Our target is an NAD(P)-binding oxidoreductase from Actinomycetes: MILAIRSMDAAKEAGVDRYVMVSYLRARAGHGVATDDPFYPYIESKKAADEHLRGSGLDYTILAPDVLSLDEPTGRIDRVIVPADRTTVPRADVAAVAAAVLTDPTTIGRTIGFRAGGTPIAEAIHG

Our starting binder is a nanobody of 113 residues: EVQLVESGGGVVQPGGSLRLSCVASRIPPSRRVNAWYRQTPGNQRDWLATITGRGRTFYADSVKGRFTVSRDNAKNTVYLQMNSLRPEDTALYYCRDYTYDYWGQGTLVTVSS

This is the structural model for those sequences.
């Protein structure tokens, strides 16, 4: 979180306009994680970074995968709003999504929630 | 409840112009990212243009040079200026707010030859 905010500030100082950030699907206002839960600082950190980026003026895309896995990439995801049960997505597919949003201007200003799924990445993120 | 209301649609001759408006209610007017889409019967909504929180604009190739998106924060309103209209621009036009993830109800544009 502190490092992410410093990176955003450095990008603004350098005149860089496009900013892609990997967050977490369940890091949202009202996430329901108890303050004494060991995961609470992580969730609040991601939530704070997301909020800072939205207010930054950068041409941002927030990637919000569910739980990262070391499974082989498939090149396919599903867009989701936070499902009740945790789901996974291969880390390599998250990297592929990051690359794809850089060339698709419809993704600017969006938070893209996703998990492993059946839709080709370029199609799932577009429009 | 948040609402986006489009207006300004109508019937126009080829080569004509229209200006669409999208008025937001119950949304703070700052740093929002807004977009315009259109839809023809039986097809998915097509992205046309985006205006970012800083006011940068991006356009689909099909409308670049003919359409201009702008925003007036004091009026909480996003505009789409459509020039050099063609029959294939006939569609239902929607505004969308990416920051709060809302759609308007749409305004119909008909370009008749």
């Amino acid at each position: 979180m502190i490092l992410a905010i410093r990176s955003m500030d450095a990008a603004k100082e350098a005149g860089v306009d496009r900013y892609v950030m990997v967050s977490y699907l369940r890091a949202r206002a009202g996430h329901g994680v108890a303050t004494d839960d060991p995961f609470y600082p992580y969730i609040e950190s991601k939530k704070a970074a997301d909020e800072h980026l939205r207010g930054s003026g950068l041409d941002y895309t927030i990637l919000a995968p569910d739980v990262l896995s070391l499974d082989e990439p498939t090149g396919r995801i599903d867009r989701v709003i936070v499902p009740a049960d945790r789901t996974t997505v291969p880390r390599a597919d998250v990297a592929a999504v990051a690359a794809a949003v850089l060339t698709d201007p419809t993704t600017i200003g969006r938070t893209i929630g996703f998990r492993a799924g059946g839709t080709p990445i370029a199609e799932a993120i577009h429009g | 409840e948040v609402q986006l209301v489009e207006s300004g649609g109508g019937v126009v001759q080829p080569g004509g112009s229209l200006r669409l408006s999208c008025v937001a209610s119950r949304i703070p007017p700052s740093r929002r990212v807004n977009a315009w889409y259109r839809q023809t019967p039986g097809n998915q909504r097509d992205w046309l243009a985006t205006i970012t929180g800083r006011g940068r604009t991006f356009y689909a190739d099909s409308v670049k040079g003919r359409f201009t998106v702008s925003r007036d924060n004091a009026k909480n309103t996003v505009y789409l200026q459509m020039n050099s209209l063609r029959p294939e621009d006939t569609a239902l036009y929607y505004c969308r707010d990416y920051t709060y993830d809302y759609w308007g109800q749409g305004t119909l544009v008909t370009v008749s030859s």

The site has an acidic side, where target Asp17 and Asp59 meet the binder's CDR2 loop, and nearby target Gly55 meets CDR1. It also takes in the target stretch from Pro105 to Arg110, which offers nonpolar surface, exposed backbone and a positive charge. Numbering runs sequentially along each chain, not by an antibody scheme.

All structures and binding effects here are computed, not measured. Each candidate makes its swaps in the current lead, which at first is the starting design.

## Candidate 1

We assess the Arg56Ile + Arg96Lys variant, and it is predicted to bind far less strongly than the current lead. Binder Arg56 forms salt bridges with target Asp17 and Asp59, which isoleucine cannot do, while lysine at 96 keeps a positive charge that faces target Arg110. The variant has no reliable pose, so blaming the lost bridges is an inference.

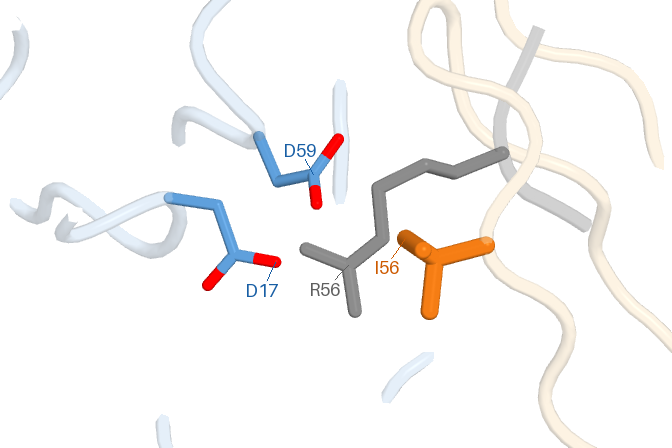
Arg56Ile, with the old side chain in gray, the new one in orange, and target Asp17 and Asp59 in blue. Each close-up shows one of several predicted models, with close polar atoms joined by dashes; the text goes by what most predictions agree on, which may be fewer bonds.

## Candidate 2

Next is Arg31Gln + Arg54Asn + Arg56Met; relative to the current lead, predicted binding deteriorates sharply. In the lead, binder Arg31 hydrogen-bonds to the backbone of target Gly55, and binder Arg54 and Arg56 both pair with target Asp17. The replacements are all neutral, which may be why no clear binding mode emerges.

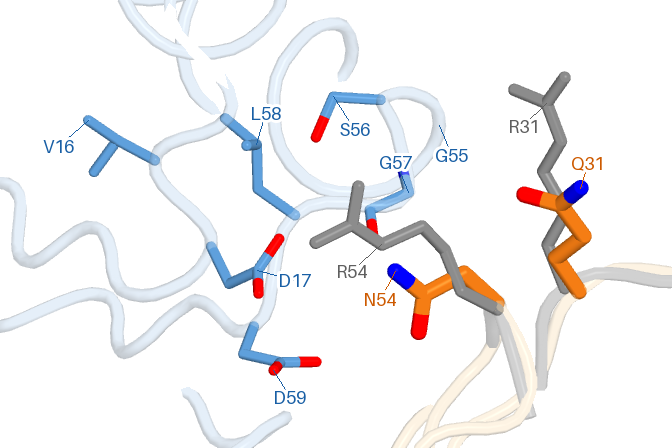
Arg54Asn and Arg31Gln laid onto the lead's pose, near target Asp17, Gly55 and Gly57.

## Candidate 3

The Thr50Ile + Arg54Phe + Arg56Leu variant, set against the current lead, is a much weaker predicted binder. Binder Thr50 only grazes target Pro105, but the arginines complement the acidic patch. We cannot place the new side chains with confidence, though hydrophobic groups are probably poor partners for those carboxylates.

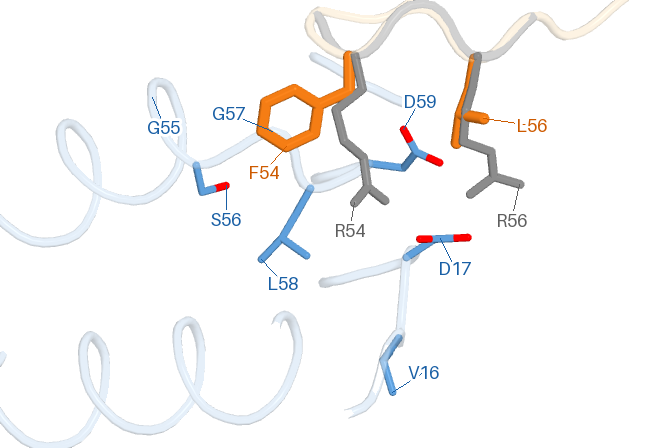
Arg54Phe and Arg56Leu overlaid on the lead's pose, with target Asp17, Gly57 and Asp59.

## Candidate 4

When we assess Arg56Leu + Arg96Asp, it is predicted to bind less strongly than the current lead. Aspartate could turn repulsion from target Arg110 into attraction, but leucine gives up the bridges to target Asp17 and Asp59. That trade might explain a milder loss than in the first candidate, although the pose is too uncertain to confirm it.

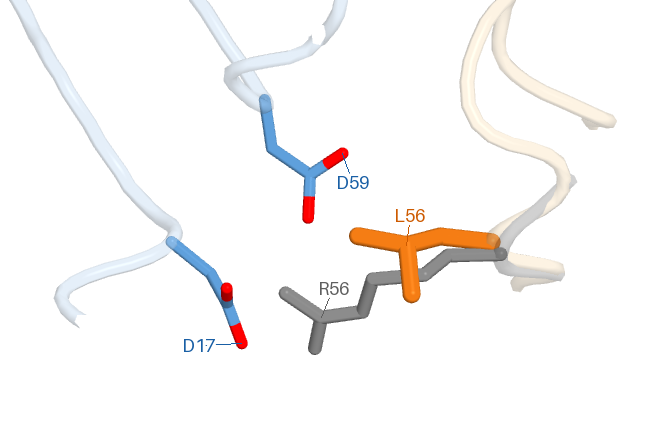
Arg56Leu placed on the lead's pose, beside target Asp17 and Asp59.

## Candidate 5

Now take Val33Glu + Thr52His; relative to the current lead, modelled binding deteriorates. Binder Val33 rests against target Gly109, and binder Thr52 hydrogen-bonds to target Asp59. The variant's own contacts are unresolved, but a charge and a bulky ring may fit badly where compact side chains sit.

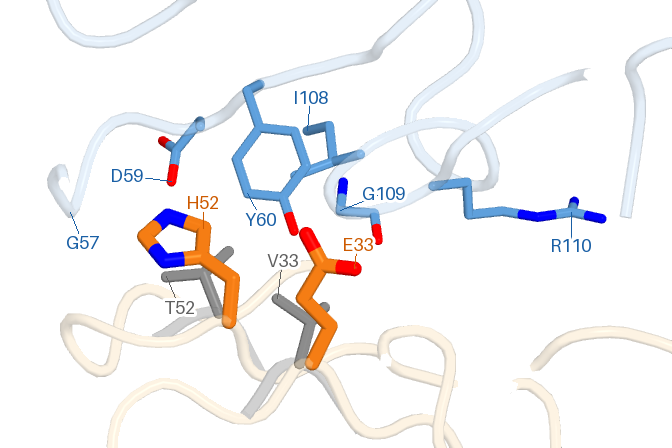
Val33Glu and Thr52His on the lead's pose, with target Asp59, Ile108 and Gly109.

## Candidate 6

The Ser30Tyr + Arg31Pro variant, set against the current lead, is a stronger predicted binder. Serine has no steady partner, whereas the new tyrosine hydrogen-bonds to target Glu51 and lies against the target's Arg54. Proline loses the hydrogen bond to target Gly55 but stays in contact, and the binder's own Arg54 now touches target Leu58. The tyrosine's reach plausibly helps, and proline may stiffen the loop. Both swaps carry forward.

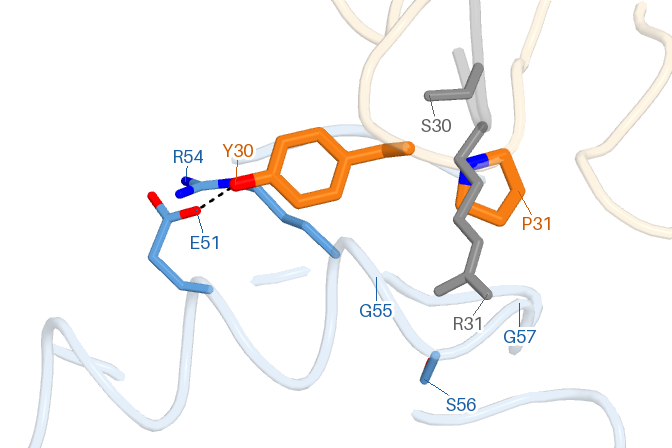
Ser30Tyr and Arg31Pro beside target Glu51, Arg54 and Gly55.

## Candidate 7

We assess Pro31His + Thr52Glu, and it is expected to bind far less strongly than the current lead. Histidine replaces the proline resting on target Gly55, and glutamate puts an acid where threonine hydrogen-bonds to target Asp59. Repulsion is a reasonable suspect, but we have no trustworthy structure to check.

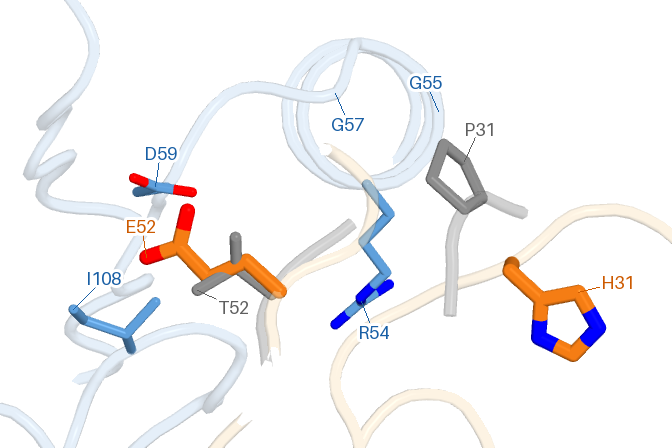
Pro31His and Thr52Glu superimposed on the lead's pose, near target Gly55 and Asp59.

## Candidate 8

Next is Arg56Tyr + Phe58Tyr + Tyr98Arg; relative to the current lead, predicted binding stays about the same. Binder Tyr56 trades salt bridges for a hydrogen bond to target Asp17, and Tyr58 keeps the ring against target Pro105 and Ile108. Binder Arg98 brings a like charge close to target Arg110, while binder Arg96 no longer does. Gains and losses may cancel, and we keep the lead.

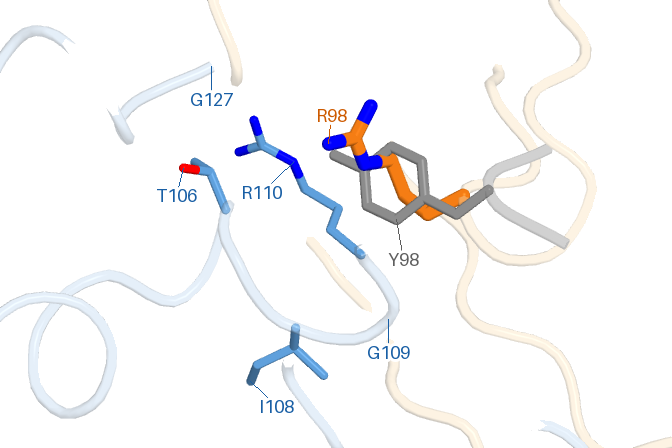
Tyr98Arg with target Thr106, Gly109 and Arg110.

## Candidate 9

The Pro31Tyr + Thr50Glu variant, set against the current lead, is a far weaker binder in the prediction. A large ring replaces the proline on target Gly55, and a charge replaces the threonine at the edge of nonpolar target Pro105. Either could be disruptive, and no dependable pose tells us which.

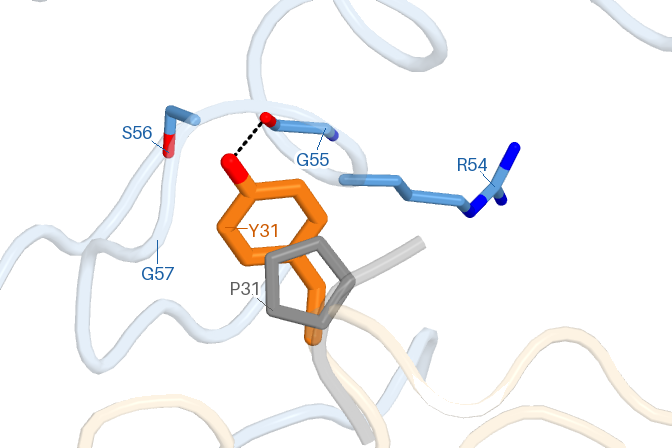
Pro31Tyr beside target Arg54 and Gly55.

## Candidate 10

When we assess Val33Glu + Thr52Val + Tyr98Trp, it is predicted to bind much less strongly than the current lead. The swaps remove the hydroxyls of binder Thr52 and Tyr98, hydrogen-bond partners of target Asp59 and Thr106 in the starting design, and put an acid where valine meets target Gly109. The new arrangement is uncertain, so the cause stays open.

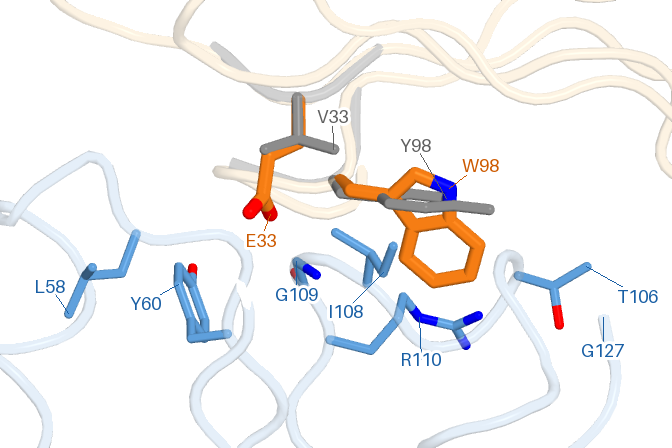
Val33Glu and Tyr98Trp laid onto the lead's pose, near target Thr106, Gly109 and Arg110.

## Candidate 11

Now take Arg56His + Phe58Asn; relative to the current lead, computed binding deteriorates steeply. Histidine is shorter than arginine and mostly neutral, so it probably serves target Asp17 and Asp59 poorly. Asparagine lacks the ring that covers target Pro105 and Ile108. The variant finds no convincing placement.

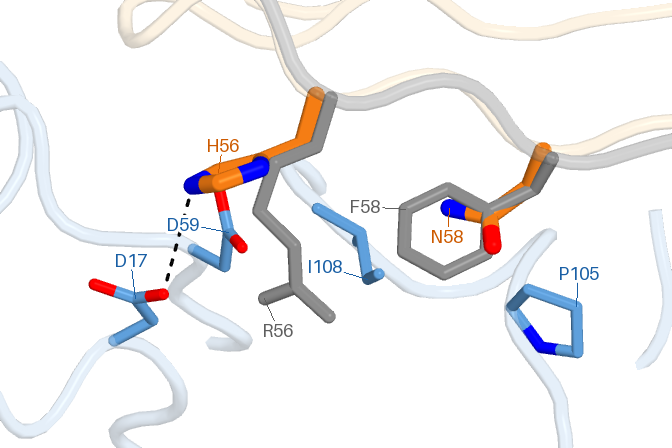
Arg56His and Phe58Asn with target Asp17, Asp59, Pro105 and Ile108.

## Candidate 12

The Val33Leu + Phe58Trp variant, set against the current lead, is a much weaker predicted binder. Both swaps stay hydrophobic but add bulk, where valine meets target Gly109 and phenylalanine meets target Pro105 and Ile108. Crowding seems likely, though there is no settled pose to show it.

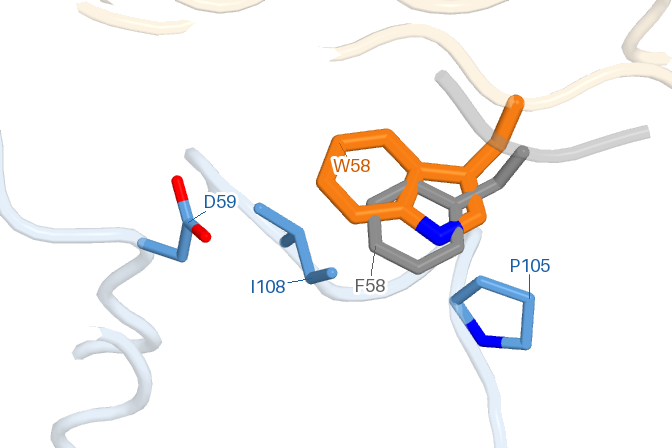
Phe58Trp beside target Asp59, Pro105 and Ile108.

## Candidate 13

We assess Thr52Ile + Arg54Gln + Arg56Tyr, and it is predicted to bind far less strongly than the current lead. Tyr56 is tolerated in candidate 8, but there binder Thr52 and Arg54 remain to engage target Asp59 and Asp17. Losing that hydroxyl and charge as well may be too much, and the complex is poorly defined.

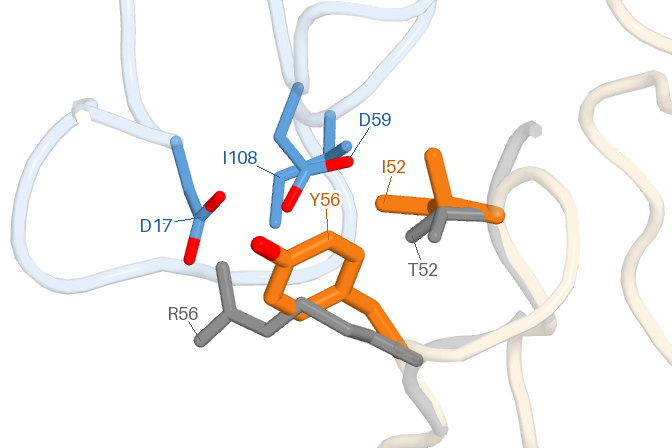
Thr52Ile and Arg56Tyr overlaid on the lead's pose, with target Asp17, Asp59 and Ile108.

## Candidate 14

Next is Pro29Lys + Gly53Ala; relative to the current lead, predicted binding improves. Binder position 29 has no lasting target contact before or after, and the new alanine just brushes target Gly57. Meanwhile binder Tyr30 loses its hydrogen bond to target Glu51, and binder Arg56 its bridge to target Asp17. The contacts do not explain this gain. Both swaps carry forward.

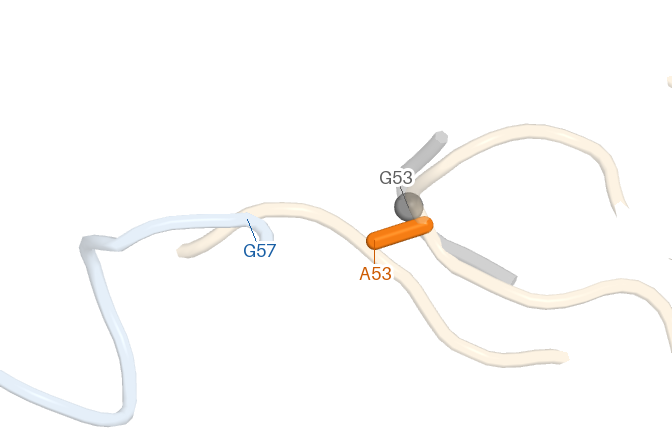
Gly53Ala next to target Gly57.

## Candidate 15

The Tyr30Leu + Phe58Met + Arg96Trp variant, set against the current lead, is a far weaker modelled binder. It removes the rings lying on target Arg54 and on target Pro105 and Ile108, and adds a very large one at the position facing target Arg110. Lost packing or crowding could be responsible, but the geometry is unreliable.

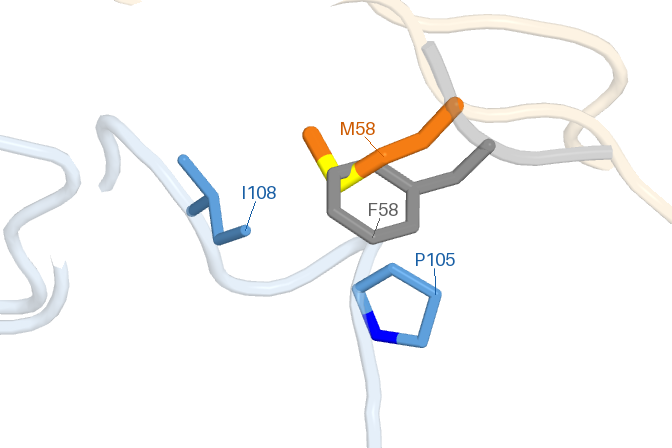
Phe58Met with target Pro105 and Ile108.

## Candidate 16

When we assess Arg54Lys + Arg96Val + Tyr98Asn, it is predicted to bind far more strongly than the current lead. Lysine keeps the salt bridge to target Asp17, though not the hydrogen bond to target Gly57. Valine removes the like charge beside target Arg110. Asparagine still sits against target Gly109 and Arg110, as tyrosine does, and adds hydrogen bonds to Arg110 and the backbone of target Ile108.

Notice the neighbours too. Binder Thr99 now pairs backbone to backbone with target Gly109, binder Val33 reaches target Ile108, and binder Arg56 regains its bridge to target Asp17. Less bulk and less repulsion may let CDR3 settle closer, but we cannot credit any single swap. All three carry forward.

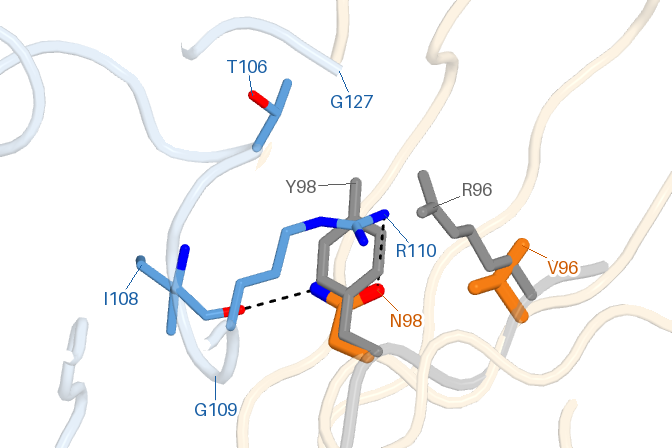
Arg96Val and Tyr98Asn beside target Ile108, Gly109 and Arg110.

## Candidate 17

Now take Pro31Glu + Ala53Ser; relative to the current lead, predicted binding deteriorates. Glutamate still touches target Gly55, and serine exchanges alanine's packing against target Gly57 for a hydrogen bond to its backbone. However, binder Lys54 loses its bridge to target Asp17, and binder Thr52 leaves target Ile108. Those losses may outweigh the new bond.

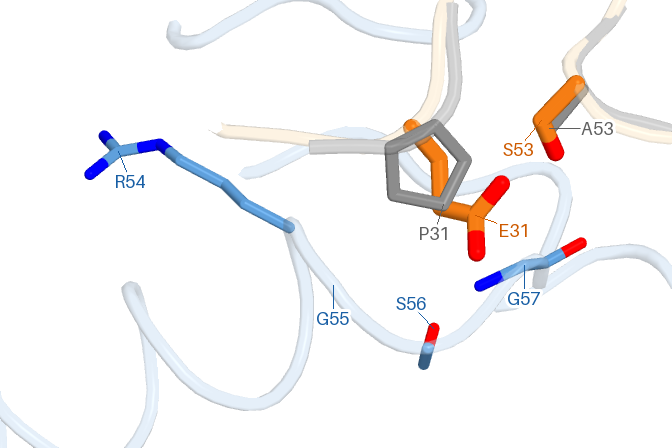
Pro31Glu and Ala53Ser with target Gly55 and Gly57.

## Candidate 18

The Val33Leu + Thr50Ala variant, set against the current lead, is a weaker predicted binder. Leucine holds on to target Ile108 but not Gly109, and alanine gives up the light touch on target Pro105. Binder Thr52 also loses target Ile108. A new hydrogen bond from binder Thr99 to target Tyr60 apparently cannot offset the looser packing.

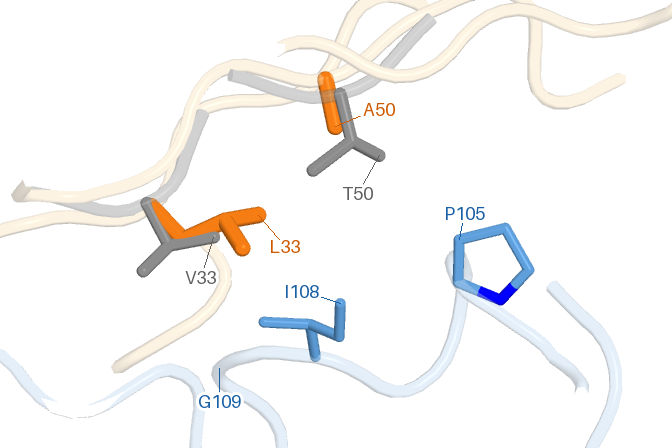
Val33Leu and Thr50Ala near target Pro105, Ile108 and Gly109.

## Candidate 19

We assess Tyr30Lys + Thr50Glu, and it is expected to bind far less strongly than the current lead. Lysine puts a positive charge where tyrosine lies on target Arg54, and glutamate again brings an acid to the position by target Pro105. Both look like mismatches, an inference we make without a credible pose.

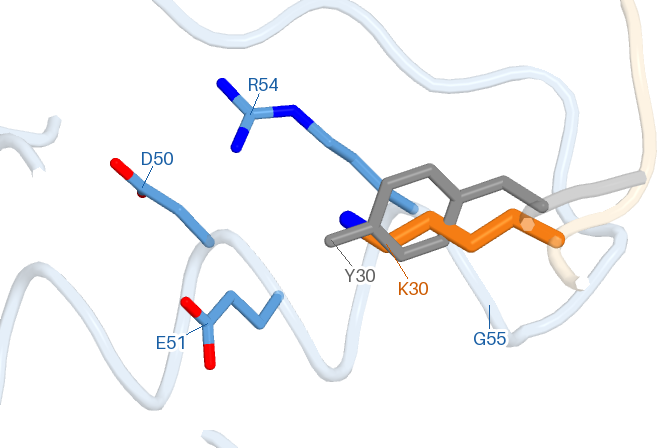
Tyr30Lys placed on the lead's pose, near target Glu51 and Arg54.

## What this target wants

The best design overall is candidate 16, predicted to bind far more strongly than the start. It carries Pro29Lys + Ser30Tyr + Arg31Pro + Gly53Ala + Arg54Lys + Arg96Val + Tyr98Asn.

Here is its sequence: EVQLVESGGGVVQPGGSLRLSCVASRIPKYPRVNAWYRQTPGNQRDWLATITAKGRTFYADSVKGRFTVSRDNAKNTVYLQMNSLRPEDTALYYCVDNTYDYWGQGTLVTVSS

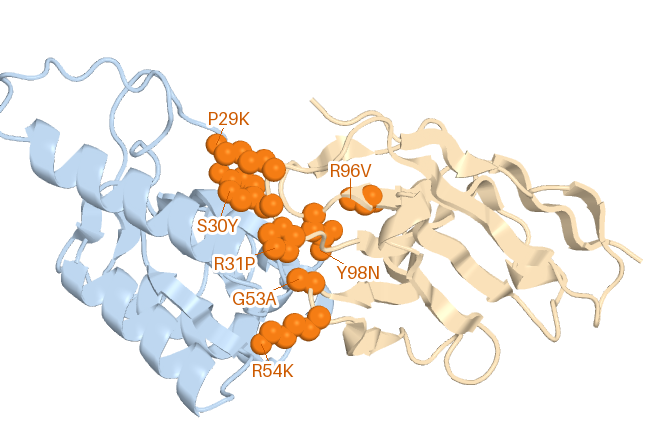
The whole final complex, with the target pale blue, the binder pale orange, and side chains that differ from the start as orange spheres.

Every candidate combines swaps, so preferences at single positions remain inferences. Opposite target Asp17 and Asp59, the predictions favor positive charge, from binder Lys54 and Arg56, with small Thr52 and Ala53 alongside. A hydrogen-bonding tyrosine at 56 can be tolerated when those neighbours keep their hydroxyl and charge.

Over target Pro105 to Gly109, they favor closely sized packing from binder Val33, Trp47 and Phe58, with threonine left at 50. Against target Arg54 and Gly55, they favor the rings of binder Tyr30 and Pro31. Around target Arg110, they favor compact, uncharged residues at binder 96 and 98, namely valine and a hydrogen-bonding asparagine. Binder Tyr37 and Asp101 also engage that arginine, by a hydrogen bond and a salt bridge, while binder Thr99 pairs with the adjacent backbone.

The predictions advise against stripping the positive charge from the binder's CDR2, placing acids at 31, 33, 50 or 52, enlarging Val33, or straying from a phenyl-sized ring at 58. They point to a binder that is positive at the acidic patch, snug over the nonpolar stretch, and free of like charge beside target Arg110.